The target was an SMI1/KNR4 family protein from Actinomycetes.

Target sequence: MPVSFSSTGPALDAARLDELAGPGLPAEYWNFMLANNGGALRESAHLPDDSSGTSVRAFLTVDDPQGPAGYDLAHYLKSYAGRYPQGFLPIGVDGSGNLILLDTGYEQPGSVWFWDHEAEADEDEPPRTDNITKIAESFAQFIATLTTELTDAQEEYIRQAAAEATFTPGTYKQDEPFTFD

Starting minibinder: MEPTPEKEAEFREQYIELLRDFFRNGLRPSRELKDRELQLKRDVRRWGFDVKGLSLERAAEYRRR

Predicted structure:
């Protein structure tokens, strides 16, 4: 299944995006922001062949009405300042604190990268470069590759795990087995 | 709330969907998924079941392979 959005951001304030991210963003991402201004996915999506474990819960939104409680771009820029290498814009999140980064001048502008927060540098160190992985050559490729579909192996695991789970009616003596009225 | 075969099937389906969302969500269970796992276990017990084998951590171990 291709990705679908449960919500989109308010009408994009393009001047605000320029202020937050700087001019000259890759065109495919800019056009997505004009059309959608970020947004939460209906279901989290993933890249099925990606060993980094990339997933996306939401794309960050300019002026998210929920502010810090939502997926507000300005909030994430402030919160993650200095935690990832220069030349990236955070554009998405998963449910575990990881980021999806858009390359704006690191190696290949327009490419998309996964940032692993569990392997990030200590507070007083420069950001690491061994906890980022390029996961798409362009934003359009990234969107087209994201899926909610699972592999046959994952489906087989799920079937087996669900079958092995047991739901046993309570077998303890009923401490209160009596009729009140 | 009584532990019926119909409720067992419903809980097993909820576990299936939890596992599907887990595999869509990276290498580790997110806080959101962990909260859903806990809520499912609470609901199962509320309906009079003892539950075994409901575990996102076991799924995480599988994925690391």
């Amino acid at each position: 299944m291709p990705v679908s959005f449960s919500s989109t951001g308010p009408a994009l304030d393009a001047a605000r995006l320029d202020e937050l991210a700087g001019p000259g963003l890759p065109a495919e991402y800019w056009n997505f922001m004009l059309a959608n201004n970020g947004g939460a996915l209906r279901e989290s999506a993933h890249l099925p062949d990606d060993s980094s474990g990339t997933s996306v819960r939401a794309f960050l939104t300019v002026d998210d009405p929920q502010g810090p409680a939502g997926y507000d771009l300005a909030h994430y820029l402030k919160s993650y300042a200095g935690r990832y290498p220069q030349g990236f814009l955070p554009i998405g999140v998963d449910g575990s604190g990881n980021l999806i980064l858009l390359d704006t001048g690191y190696e290949q502008p327009g490419s998309v990268w996964f940032w692993d927060h569990e392997a990030e540098a200590d507070e007083d160190e420069p950001p690491r470069t061994d906890n980022i992985t390029k996961i798409a050559e362009s934003f359009a490729q990234f969107i087209a590759t994201l899926t909610t579909e699972l592999t046959d192996a994952q489906e087989e695991y799920i079937r087996q795990a669900a079958a092995e789970a047991t739901f046993t009616p309570g077998t303890y003596k009923q401490d209160e087995p009596f009729t009140f009225d | 709330m009584e532990p019926t075969p119909e409720k067992e099937a419903e809980f097993r389906e909820q576990y299936i969907e939890l596992l599907r969302d887990f595999f869509r969500n990276g290498l580790r269970p997110s806080r959101e998924l962990k909260d859903r796992e806990l809520q499912l276990k609470r609901d199962v017990r509320r309906w009079g079941f003892d539950v075994k084998g409901l575990s996102l951590e076991r799924a995480a171990e599988y994925r690391r392979r």

All structures and binding outcomes described here were computed, not measured.

The first step, A59V in the binder's third helix, was expected to help. Ala59 had rested against target Tyr157 and hydrogen-bonded to it through its backbone, whereas Val59 had no lasting target contact. Elsewhere, binder Arg20 reached target Ile158, and the backbones of binder Phe23 and Arg24 bonded to target His46 and Ser55, although binder Tyr62 lost its bond to target Ala153. The benefit was probably indirect. This variant became the incumbent, the design on which the next substitution was made.

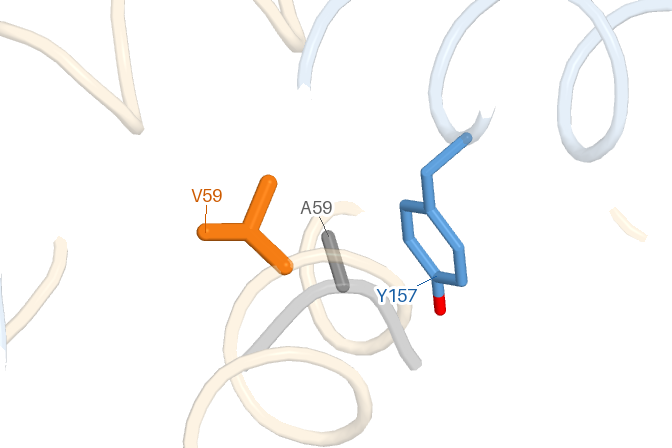
A59V beside target Tyr157, with the old side chain in gray, the new one in orange and the target in blue. Each close-up shows one of several predicted models, with close polar atoms joined by dashes; the discussion ignores those that don't recur across predictions.

L27G, in the loop after the first helix, was also expected to help. Leu27 had touched target Gly53 and shared a backbone hydrogen bond with it, and glycine kept neither contact. Nearby, binder Asn25 switched its hydrogen bonding from target Ser44 to Ser96 and the Gly95 backbone. A more flexible loop may have allowed that rearrangement. Gly27 joined Val59 in the incumbent.

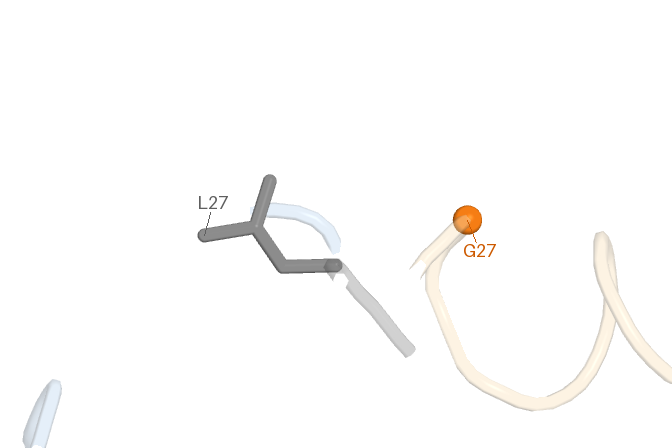
L27G, with the old binder overlaid on the new pose and no target residue near enough to draw.

R45M, in the second helix, was expected to make little difference. Arg45 had no stable partner on the target, and methionine only grazed target Tyr172. The salt bridge from binder Glu32 to target Arg57 disappeared, as did the contact of binder Leu54 with target Phe167, without evident net cost. The incumbent stayed.

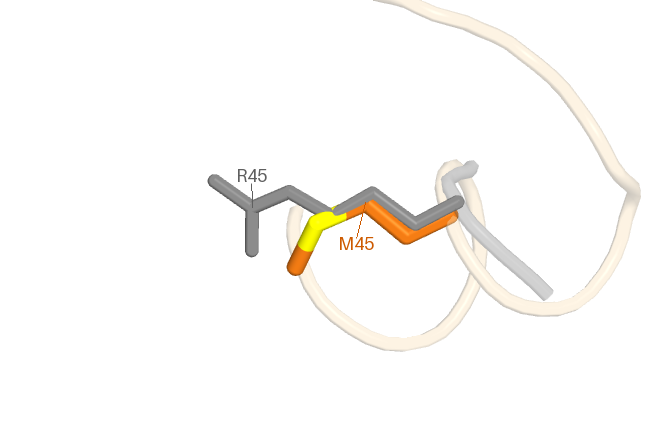
R45M, with no target residue within drawing distance.

Next door, R46L was expected neither to help nor to hurt. Neither residue engaged the target consistently, so the added hydrophobic surface apparently had nothing there to bury against. Arg46 was retained.

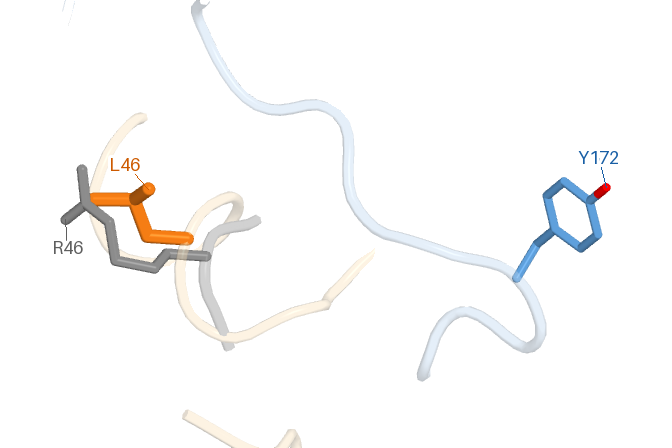
R46L shown with target Tyr172.

With A60L, in the third helix, predicted binding again stayed about level. Leucine, like alanine, made no persistent target contact despite its longer reach, and it was not carried forward.

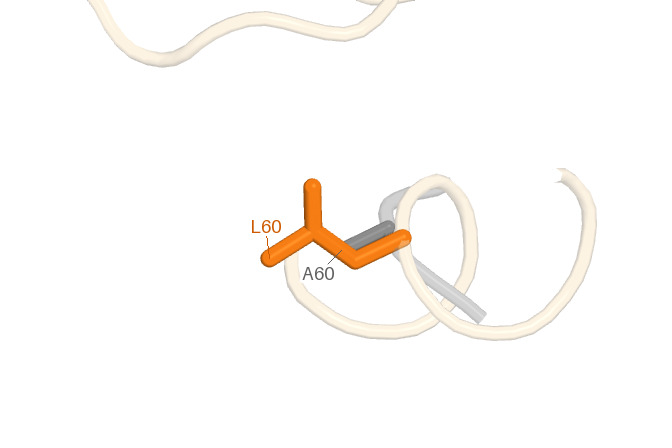
A60L, with no target residue close enough to show.

R24N, near the end of the first helix, was expected to hurt badly. Arg24 had lain against target Ser44 and Thr148 and hydrogen-bonded to the Thr148 backbone. Asparagine kept the Ser44 contact and a main-chain bond to target Ser55, and added a bond to target His46, but it lost Thr148 entirely. A short, neutral amide seemed unable to replace arginine's reach and charge, so Arg24 stayed.

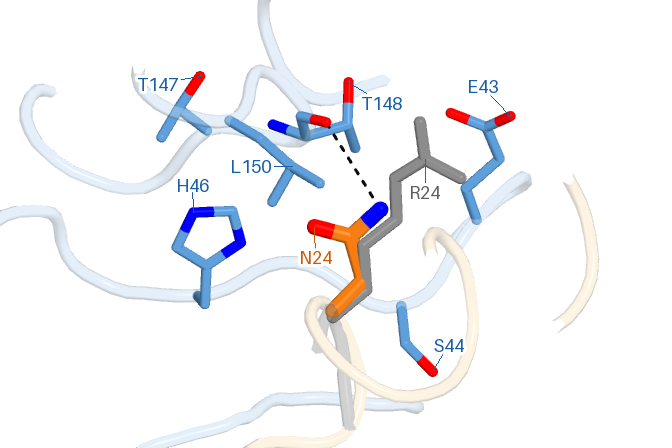
R24N among target Glu43, Ser44, His46, Thr147, Thr148 and Leu150.

G48F, in the loop leading into the binder's strand, was expected to hurt. Gly48 had shared a backbone hydrogen bond with target Gly170. Phenylalanine instead leaned on target Thr168 and Pro169, and the binder shifted on the target. The backbone pairing of binder Asp50 with Thr168 broke, and binder Phe49 left target Phe167. The new nonpolar contacts apparently did not repay the disturbed strand pairing, and the substitution was dropped.

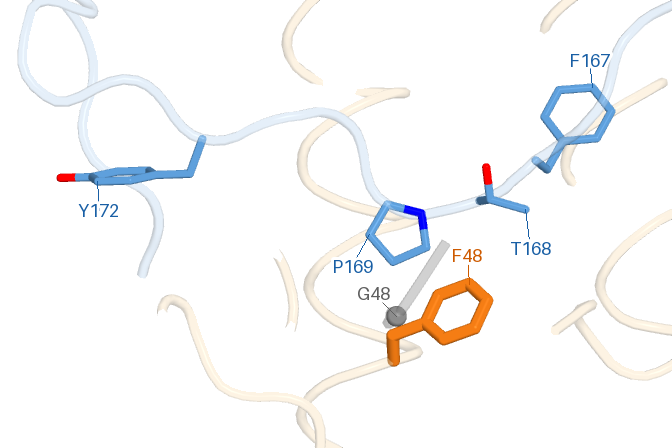
G48F with target Phe167, Thr168, Pro169 and Tyr172.

No real change was expected from Y62L in the third helix. Tyr62 had contacted target Gln154 and Tyr157, while leucine sat further along that target helix, against Tyr157, Gln160 and Ala161. Binder Arg63 also reached Tyr157, but binder Arg28 and Arg58 lost hydrogen bonds to target Ser52 and Tyr157, respectively. It looked like an even trade, and the incumbent stood.

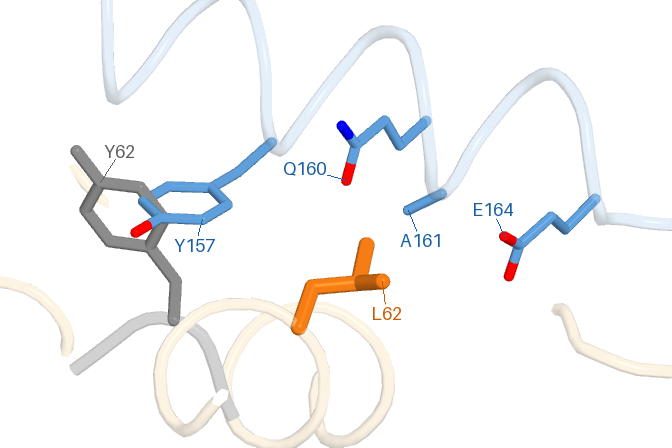
Y62L near target Tyr157, Gln160, Ala161 and Glu164, with the old binder overlaid on the new pose.

The step F23N, in the first helix, was expected to hurt. The ring of Phe23 had covered target Leu150, Gln154, Tyr157 and Ile158, a largely hydrophobic patch. Asparagine only brushed that area. Being smaller and polar, it presumably left the patch poorly buried. Phe23 was kept.

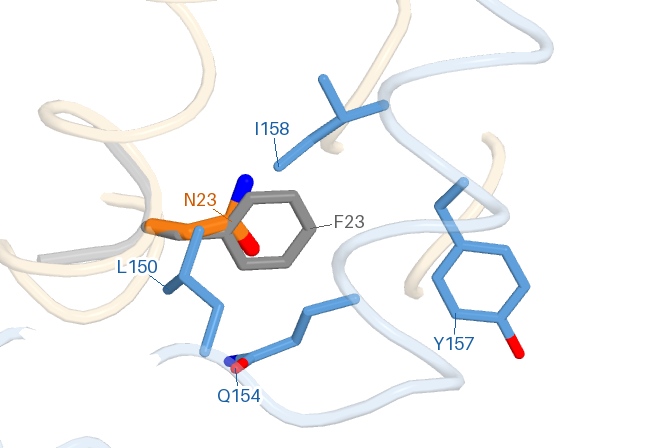
F23N facing target Leu150, Gln154, Tyr157 and Ile158.

R24K was expected to leave binding about where it was. Lysine preserved arginine's contact with target Thr148 and the hydrogen bond to its backbone. It gave up target Ser44, but touched target Leu150 and formed a salt bridge with target Glu43. Set beside asparagine, this suggested that a long, positive hydrogen-bond donor mattered more than arginine's particular head group. The incumbent kept Arg24.

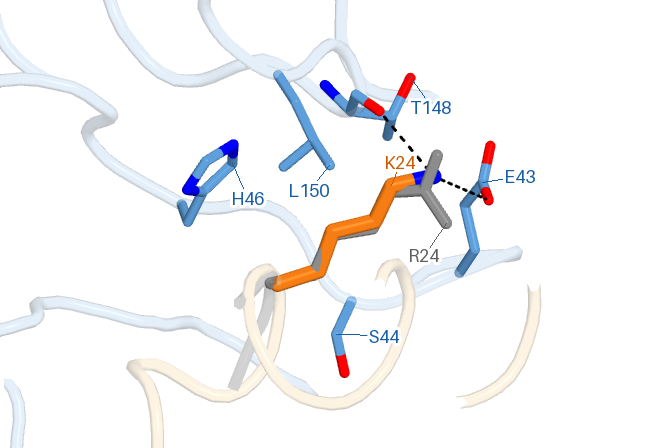
R24K among target Glu43, Ser44, His46, Thr148 and Leu150.

In the binder's strand, F49K was expected to hurt. Phe49 had sat against target Phe167. Lysine still touched that ring and also reached target Thr168, while binder Trp47 gained contact with Phe167 and binder Pro3 lost target Pro169. A flexible, charged chain was probably a poorer partner for an aromatic ring than another ring had been. Phe49 remained.

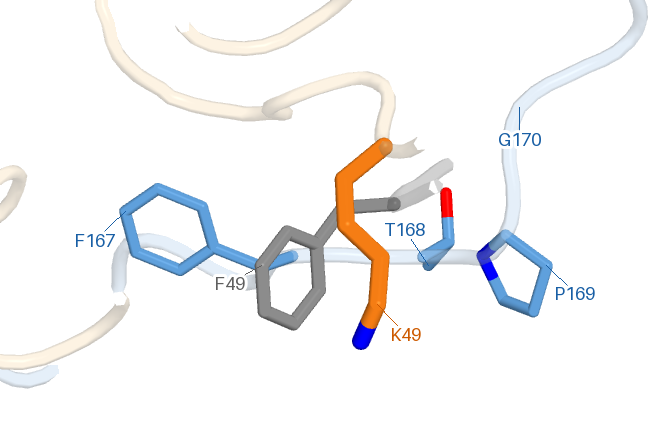
F49K alongside target Phe167, Thr168, Pro169 and Gly170.

Y62I was expected to help. Isoleucine exchanged tyrosine's contact with target Gln154 for Gln160 and Ala161 while staying on Tyr157, just as leucine had, so its own contacts did not explain the difference. Among the changes not seen with leucine, binder Tyr15 met target Ala161, and binder Arg65 formed a salt bridge with target Glu164. The beta-branched side chain may have seated the third helix more favorably. Ile62 entered the incumbent alongside Val59 and Gly27.

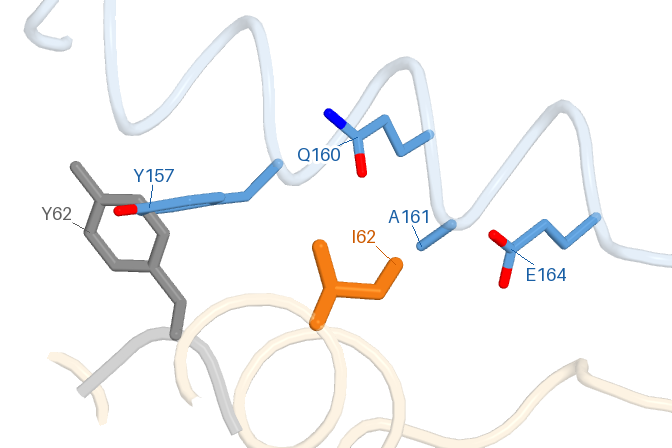
Y62I near target Tyr157, Gln160, Ala161 and Glu164, with the old binder superimposed on the new pose.

F11L, in the first helix, was expected to hurt. Both side chains touched target Phe167, but with leucine, binder Arg12 and Arg58 came away from target Ala162 and Ala161. The larger, flat ring probably filled the space beside Phe167 better and supported the surrounding interface. The incumbent was unchanged.

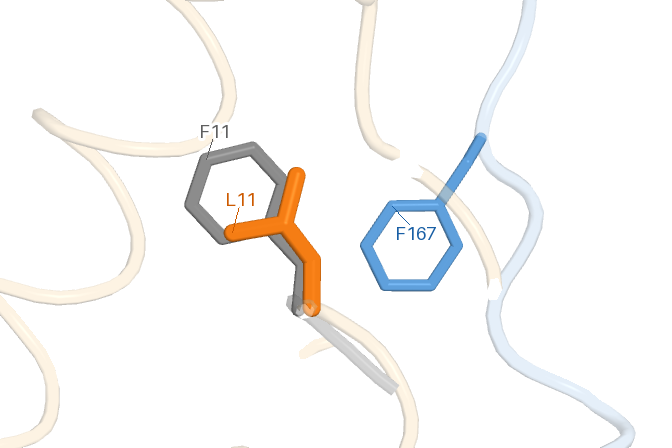
F11L next to target Phe167.

The substitution G48S was likewise expected to hurt. Serine preserved the backbone bond to target Gly170, yet binder Arg12, Tyr15 and Phe23 lost their respective contacts with target Ala162, Ala161 and Leu150. The local contacts offered no explanation. Since both a small and a bulky replacement fared worse, the loop may have needed a backbone conformation that glycine adopts most easily. Gly48 stayed.

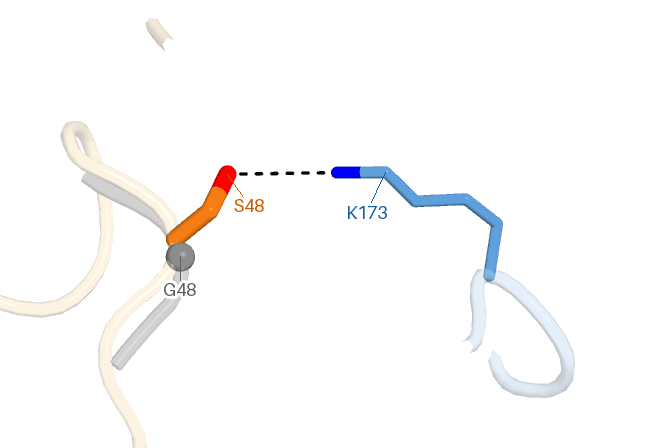
G48S shown with target Lys173.

At the end of the first helix, N25Q was expected to hurt. Asn25 had hydrogen-bonded to target Ser96 and the Gly95 backbone, whereas glutamine merely skimmed target Ser44 and Ser55. The backbone of binder Pro29 also lost its bond to Ser96. The amide group was the same, so the extra methylene had likely carried it out of position. Asn25 was retained.

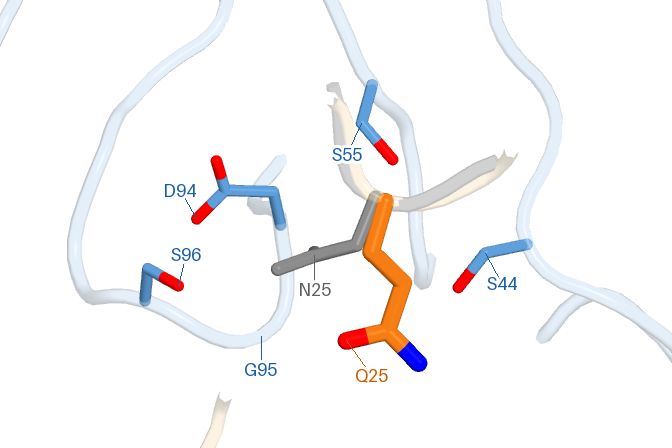
N25Q with target Ser44, Ser55, Asp94, Gly95 and Ser96.

R24E was expected to hurt severely. Glutamate touched target Ser44 and His46, but lost arginine's bonds to target Thr148 and Ser55 and placed a negative charge near target Glu43. The salt bridge from binder Arg28 to target Asp94 also vanished. Charge repulsion plausibly contributed, though asparagine had fared badly without it, which pointed to the shared loss of positive charge and of the Thr148 contact. The substitution was discarded.

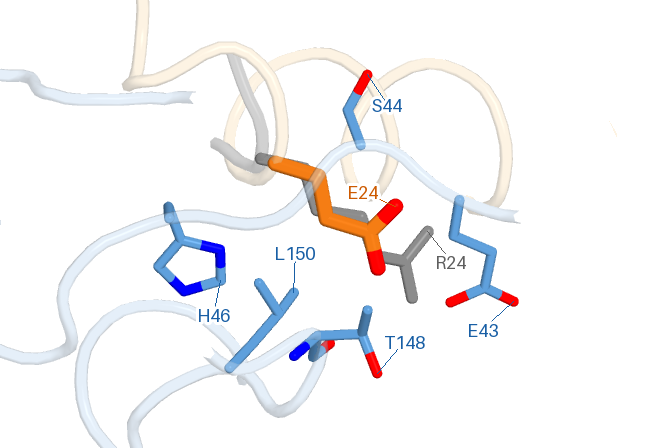
R24E among target Glu43, Ser44, His46, Thr148 and Leu150.

The best design overall carried L27G/A59V/Y62I, and together these substitutions were expected to help greatly relative to the start.

Final sequence: MEPTPEKEAEFREQYIELLRDFFRNGGRPSRELKDRELQLKRDVRRWGFDVKGLSLERVAEIRRR

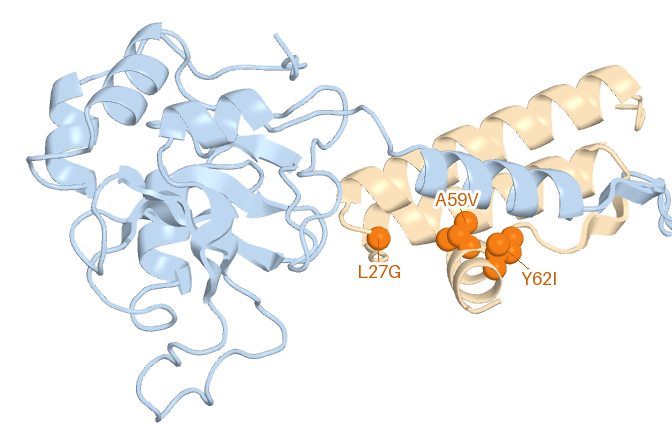
The final complex, with the target in pale blue, the binder in pale orange and the L27G/A59V/Y62I positions as orange spheres.

For this target, the predictions favored a binder that covered its hydrophobic surfaces with well-fitting side chains. Aromatic residues at binder positions 11 and 49 flanked target Phe167, while binder Phe23, together with Ile16 and Leu19, covered the helix around target Ile158. At binder position 62, facing target Tyr157, Gln160 and Ala161, isoleucine was preferred to tyrosine, while leucine brought no gain.

Among polar contacts, the predictions favored a long, positive side chain at binder position 24, either arginine or lysine, to reach the target's Thr148 backbone. They also favored asparagine at 25 for target Gly95 and Ser96, and intact backbone pairing from binder Gly48, Asp50 and Lys52 to target Gly170, Thr168 and Thr166. Glycine at binder positions 27 and 48 and valine at 59 seemed to work by shaping or positioning the binder. The changes to avoid in the binder were a short neutral or an acidic residue at 24, a longer amide at 25, a side chain at 48, and loss of the rings at 11, 23 or 49. Extra hydrophobicity at 45, 46 or 60 offered no predicted benefit.